# Changing a minibinder for a phage tail assembly protein

The target is a phage tail assembly protein from Pseudomonas aeruginosa.

Target sequence: MTWTPKPLPLHWPIQLPDGSTLDTLHPRAFTVEEHRAALARAGADEDARFEELAVLATGLTLETIEELKRPDYVSLSAWLAEYVNQPAYFFTGQKPENPDDVPLLVPIRSFGQVIDRIRLQVPTMKATKVMMAEKDPAKAAEFISSHCTGIPPADIVKLSLPDWHQLQGRLGDFLNKPADYFRNATSK

Starting minibinder: MTVEEAADELTEHLIYYAENIVNLGYELDDAVKLVNEALGRHSKDKDTQLEVLDMAKEKIAERREEIGDEVAEAANDIIAGAMRRLQ

All structures and binding effects here are computational predictions, not laboratory measurements.

## p.Leu10Tyr

Would p.Leu10Tyr give the binder a firmer predicted hold on the target? No, a far weaker one. Leu10, in the binder's first helix, rests against the target's Phe111. Tyrosine still reaches that ring, but binder His42 loses Phe111 and binder Arg41 stops packing against the target's Ser110. The bulkier side chain probably crowds its neighbours. The starting design remains the template, the best so far, on which the next step builds.

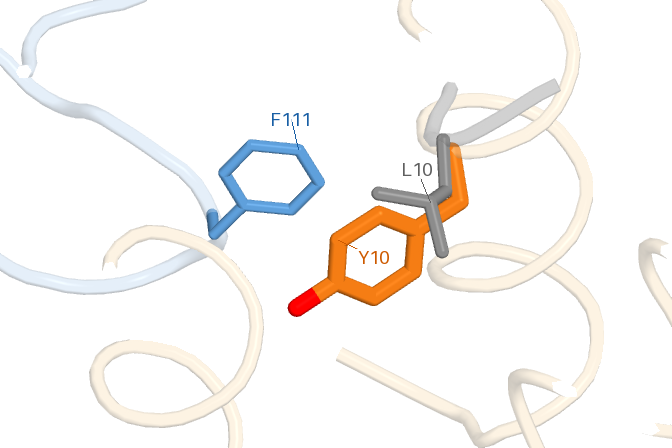
p.Leu10Tyr beside target Phe111, with the old side chain gray, the new one orange and target residues blue. Here and below, any dashes link polar atoms that lie close in one sampled model; some don't hold up in repeat predictions, and the text doesn't count them.

## p.Asp30Arg and p.Glu37Asp

Are p.Asp30Arg and p.Glu37Asp likely to make the binder stickier? No, likely less sticky. Both sit in the second helix. Arg30 keeps aspartate's contact with target His147 and adds hydrogen bonds to its backbone and to target Gln121. Asp37 gives up a faint touch on target Gly150. Elsewhere, binder Tyr17 and Leu24 lose the target's Pro153 and Ala133, respectively, which may outweigh the new bonds. Neither change is kept.

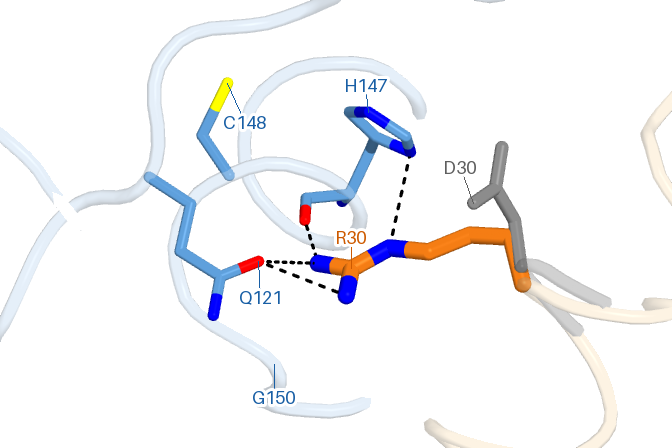
p.Asp30Arg with target Gln121, His147, Cys148 and Gly150.

## p.Tyr26Val and p.His42Leu

Is the variant with p.Tyr26Val and p.His42Leu predicted to bind more tightly than the template? No, far more weakly, with no reliable placement on the target. In the template, loop residue Tyr26 lies against the target's Val130 and Phe143 and hydrogen-bonds to its His147, while second-helix His42 meets target Phe111. Valine lacks tyrosine's reach and hydroxyl, but either change could be responsible. Both are dropped.

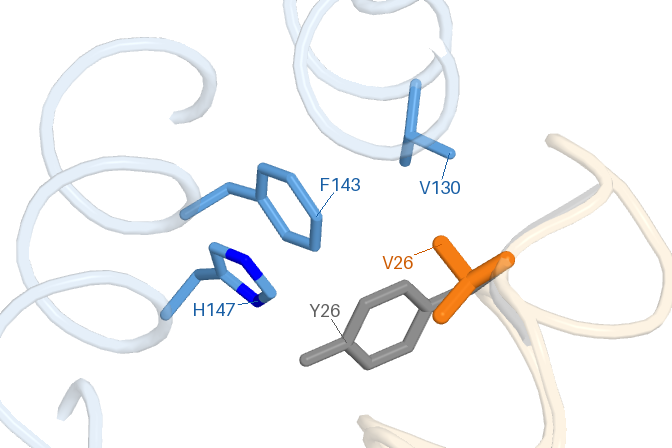
p.Tyr26Val laid onto the earlier design's pose, with target Val130, Phe143 and His147.

## p.Glu9Arg

Following p.Glu9Arg, how does predicted binding compare with the template's? It is better. This first-helix position packs against target Phe111 either way, but arginine also forms a salt bridge with target Asp155. Removing a negative charge near that aspartate may matter as much as the bridge itself. Arg9 joins the template.

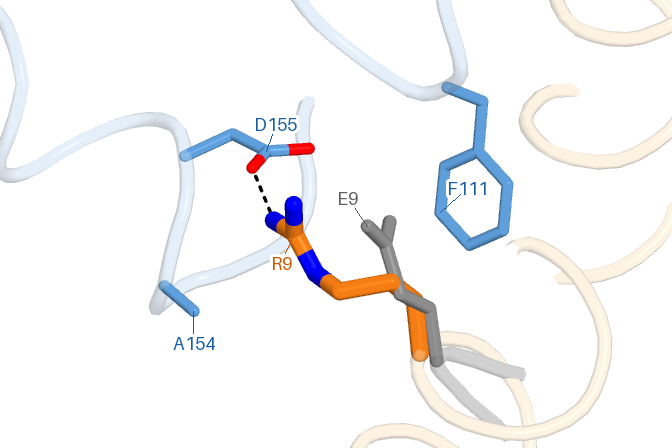
p.Glu9Arg with target Phe111, Ala154 and Asp155.

## p.Tyr26Phe and p.Glu27Lys

What do p.Tyr26Phe and p.Glu27Lys mean for predicted binding? Decline, and a steep one: the modelled complex becomes too uncertain to read. Phenylalanine lacks the hydroxyl that bonds to target His147. Next door in the binder's loop, lysine replaces a salt bridge partner of target Lys126 with a like charge. Either could hurt, and the template stays as it is.

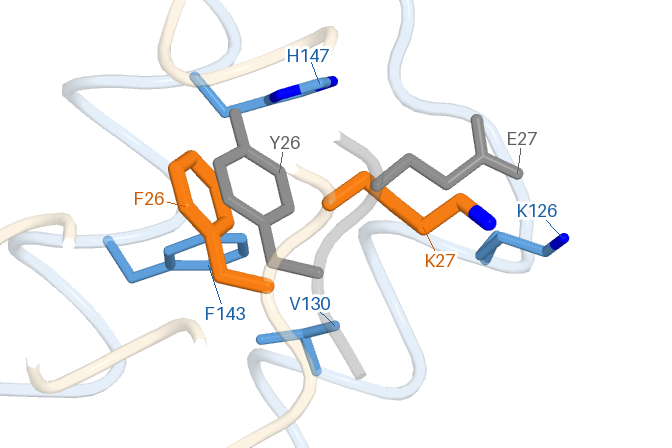
p.Tyr26Phe and p.Glu27Lys with target Lys126, Val130, Phe143 and His147.

## p.Arg9Lys

Should p.Arg9Lys count as a predicted downgrade? No, essentially a lateral move. Lysine is also long and positive, and it preserves both the packing on target Phe111 and the salt bridge to target Asp155. Nothing here seems to require arginine specifically, though the template retains it.

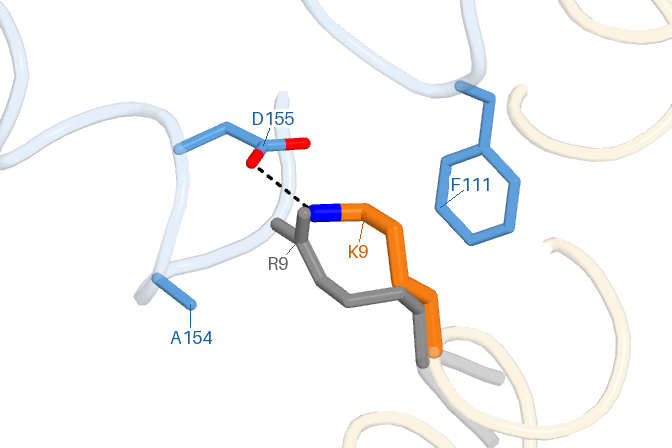
p.Arg9Lys with target Phe111, Ala154 and Asp155.

## p.His13Tyr

Would the modelled binder hold on more firmly with p.His13Tyr? Yes, more firmly. From the first helix, histidine touches the target's Phe111 and Pro152, and tyrosine extends that reach to Pro153. Aromatic rings pack well against proline, which may explain the gain. Binder Asn20 also picks up target Phe143, although binder Tyr17 loses Pro153 and binder Leu34 loses target Gly150. Tyr13 is carried forward.

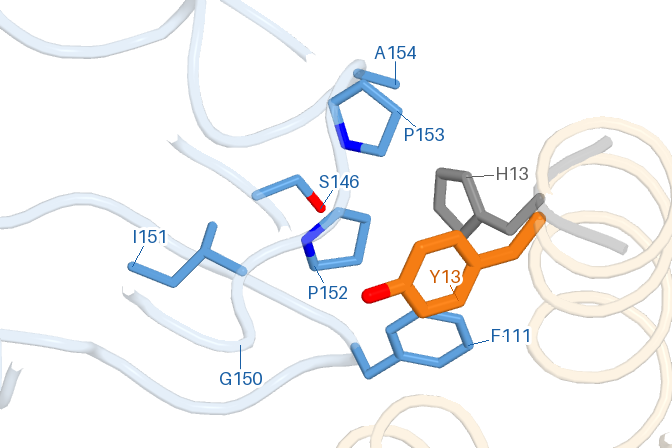
p.His13Tyr with target Phe111, Ser146 and Gly150 through Ala154.

## p.Tyr26His and p.Ala38Tyr

Are p.Tyr26His and p.Ala38Tyr likely to add stickiness? No, the binder is likely far less sticky, and it has no dependable pose. Histidine offers a smaller, more polar ring to the target's Val130, Phe143 and His147. In the second helix, tyrosine brings bulk where little Ala38 meets target Phe111. Lost packing and crowding are both plausible, and both changes are discarded.

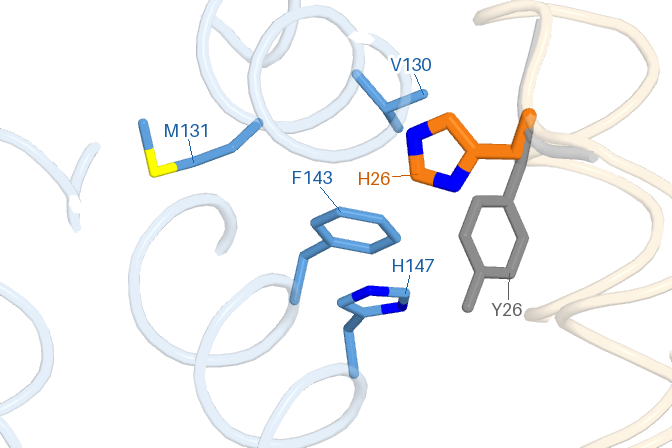
p.Tyr26His laid onto the earlier design's pose, with target Val130, Met131, Phe143 and His147.

## p.Asn20Val

Does the p.Asn20Val variant bind more tightly than the template in the prediction? Yes, more tightly. Both side chains reach from the first helix to target Phe143, but nonpolar valine is presumably a better partner for that ring than a polar amide. Binder Leu34 also regains target Gly150. Val20 enters the template.

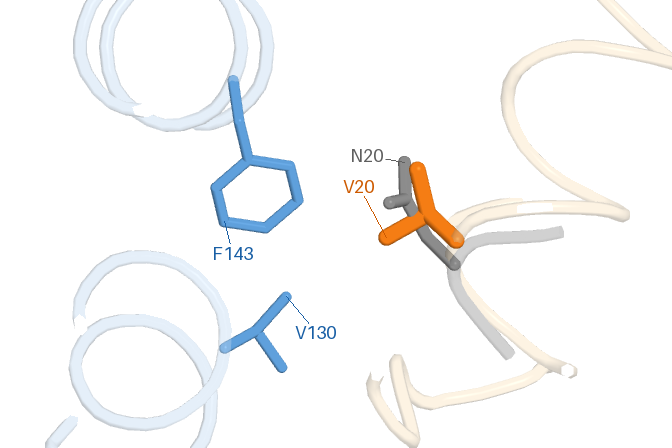
p.Asn20Val with target Val130 and Phe143.

## p.Thr11Val and p.Glu37Lys

After p.Thr11Val and p.Glu37Lys, how does the binder compare? It is predicted to bind worse. Position 11, in the first helix, has no lasting target contact either way, while Lys37 packs against target Gly150, which glutamate only grazes. Binder Tyr13 gains a hydrogen bond to target Asp155 and cedes target Pro153 to binder Tyr17. These shifts do not clearly explain the loss, and the pair is left behind.

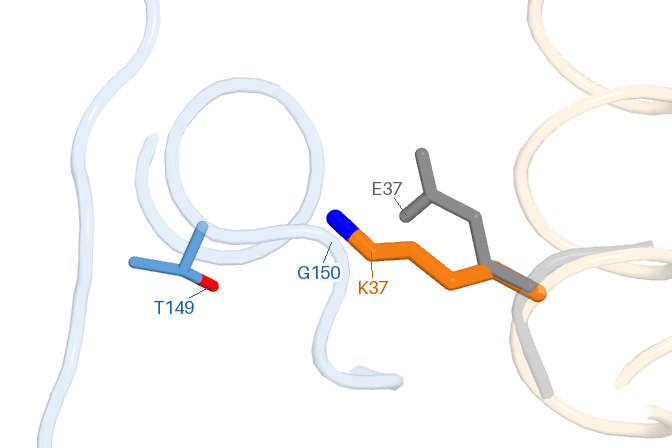
p.Glu37Lys with target Thr149 and Gly150.

## p.Tyr26Lys and p.Arg41Leu

What verdict describes the predicted effect of p.Tyr26Lys and p.Arg41Leu? Decline, a large one, leaving no trustworthy pose. Lysine puts a charge where the binder's ring covers target Val130 and Phe143. Second-helix Arg41 lies against the target's Ser110 and Gln113 and hydrogen-bonds to its Gly150 backbone, a bond leucine's side chain cannot make. The two effects cannot be separated, and neither change survives.

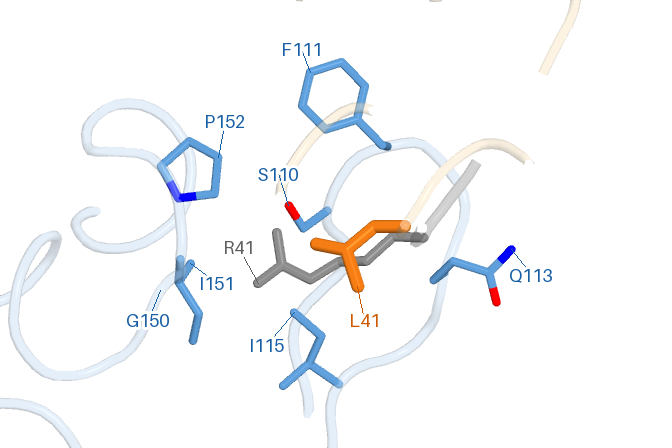
p.Arg41Leu with target Ser110, Phe111, Gln113, Ile115 and Gly150 through Pro152.

## p.Glu37Lys

Is p.Glu37Lys on its own a predicted downgrade? No, it is about level with the template. Lysine brushes target Thr149 as well as Gly150, and binder Asp30 loses target His147. This suggests that the earlier paired loss involves p.Thr11Val, alone or in combination. Glu37 stays.

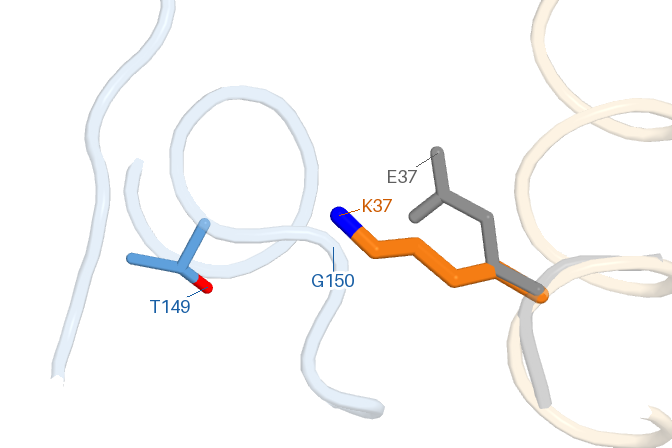
p.Glu37Lys with target Thr149 and Gly150.

## p.Leu10Ala and p.Glu27Pro

Would p.Leu10Ala and p.Glu27Pro firm up the predicted hold? No, it is about as firm as before. Ala10 still touches target Phe111, so this site seems to tolerate shrinking better than enlarging. Pro27 packs against target Lys126 without glutamate's salt bridge, and binder Asp30 loses target His147. The bridge appears dispensable, at least in this pairing. The template is unchanged.

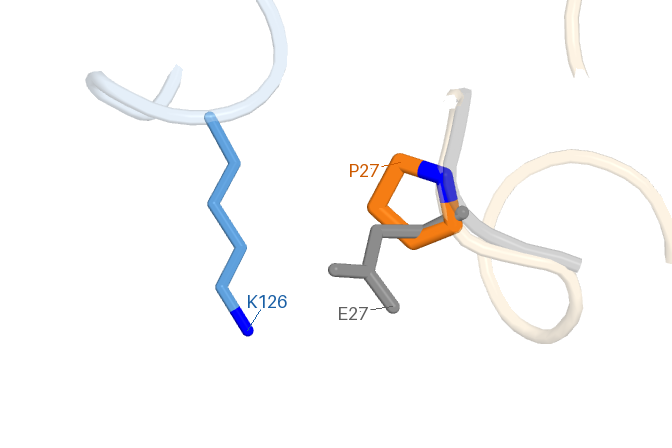
p.Glu27Pro with target Lys126.

## p.Tyr17Leu and p.Asn23Lys

Are p.Tyr17Leu and p.Asn23Lys likely to make a stickier binder? Yes, likely stickier. Both lie in the first helix. In the template, Tyr17 packs against target Phe143 and hydrogen-bonds to target Ser146, whereas leucine has no lasting target contact. Neither does position 23, before or after, and binder Asp30 loses target His147. The contacts do not explain this gain, and neither change can claim it alone. Both are carried forward.

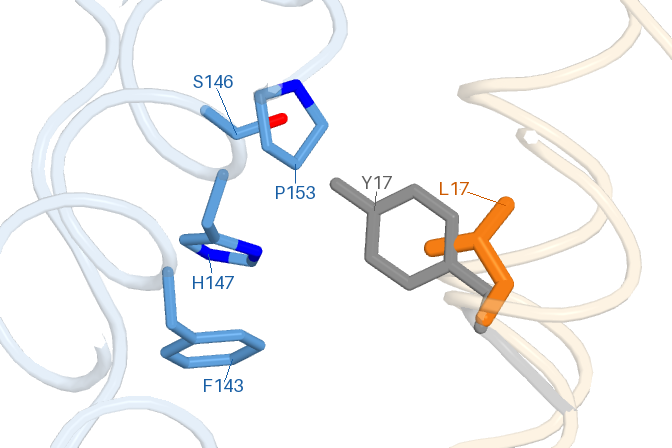
p.Tyr17Leu with target Phe143, Ser146, His147 and Pro153.

## p.Ala61Arg

Is the p.Ala61Arg variant expected to bind more tightly? No, binding is essentially unchanged. This third-helix position lies away from the target, so the added length and charge find no partner there. The template keeps alanine.

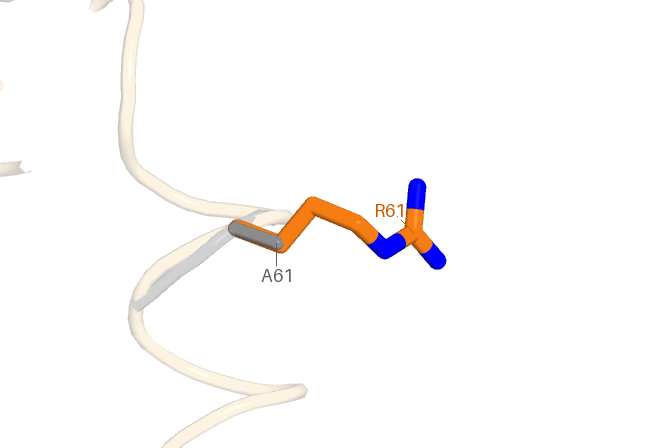
p.Ala61Arg, with no target residue close enough to draw.

## p.Gly40Asp

Following p.Gly40Asp, how does predicted binding compare with the template's? It is comparable. Although position 40 adjoins the binder's Arg41 in the second helix, neither glycine nor aspartate engages the target. Gly40 remains.

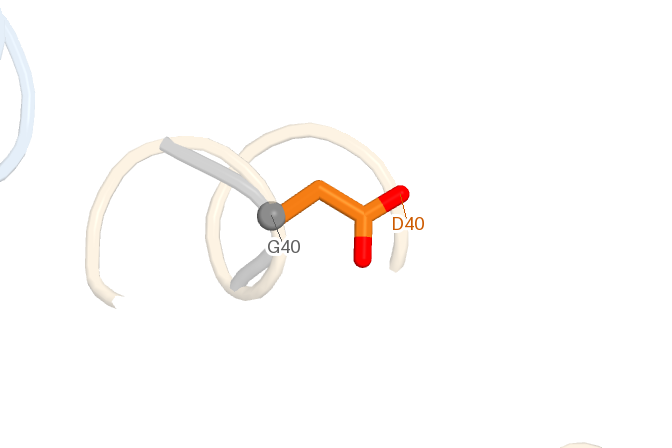
p.Gly40Asp, with no target residue close enough to draw.

## p.Arg9Met

What is the predicted binding consequence of p.Arg9Met? None. Methionine keeps the packing on target Phe111 but cannot form the salt bridge with target Asp155. Since neutral and positive side chains fare alike, the earlier gain here probably owes more to removing glutamate than to adding the bridge. Arg9 is retained.

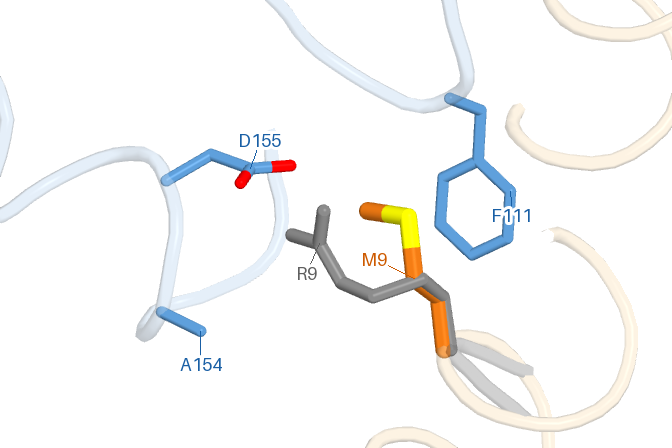
p.Arg9Met with target Phe111, Ala154 and Asp155.

## p.Glu37Leu

Should p.Glu37Leu be considered a predicted downgrade? No, it is a sideways move. Like glutamate, leucine only skims target Gly150. Binder Arg41 gains packing on target Ile151 and loses a hydrogen bond to target Ser110. Position 37 seems too peripheral for its chemistry to matter much, and the change is not adopted.

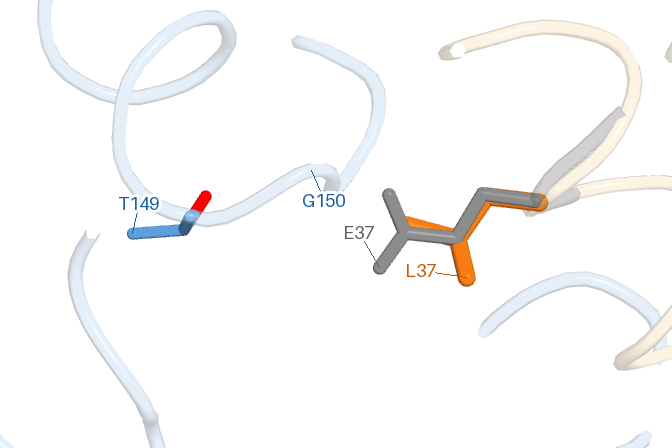
p.Glu37Leu with target Thr149 and Gly150.

## The resulting design

The best design carries p.Glu9Arg, p.His13Tyr, p.Tyr17Leu, p.Asn20Val and p.Asn23Lys. It is predicted to bind far better than the start, with a confidently modelled interface.

Final sequence: MTVEEAADRLTEYLIYLAEVIVKLGYELDDAVKLVNEALGRHSKDKDTQLEVLDMAKEKIAERREEIGDEVAEAANDIIAGAMRRLQ

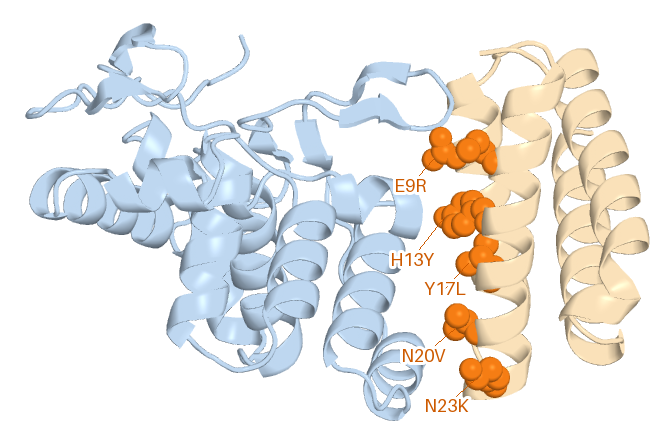
The whole final complex, with the target pale blue, the binder pale orange and side chains that differ from the start as orange spheres.

## What this target wants from a binder

The predictions favor close, uncrowded packing around target Phe111, supplied by binder Met1, Arg9, Leu10 and Ala38. At position 10, leucine or alanine appears to fit, while tyrosine is best avoided. Position 9, near target Asp155, does well with a long positive or neutral side chain and less well with glutamate.

They also favor tyrosine at binder position 13, against the target's Pro152 and Pro153, with binder Tyr16 alongside. The target's Val130, Ala133 and Phe143 suit nonpolar partners, here Val20, Leu24 and the ring of Tyr26.

Binder Tyr26 and Arg41 combine packing with hydrogen bonds and are prudent to keep. Every variant replacing either fares far worse in the predictions, although each includes a second change. Binder Thr11 deserves caution too, while Leu17 and Lys23 are favored as a pair for reasons that remain unclear.

Single changes at binder positions 37, 40 and 61 make little predicted difference, and the salt bridges to target Lys126 and Asp155 both look optional. The clearest predicted gains come from matching ring surfaces with suitable side chains and removing an acid near the target's Asp155.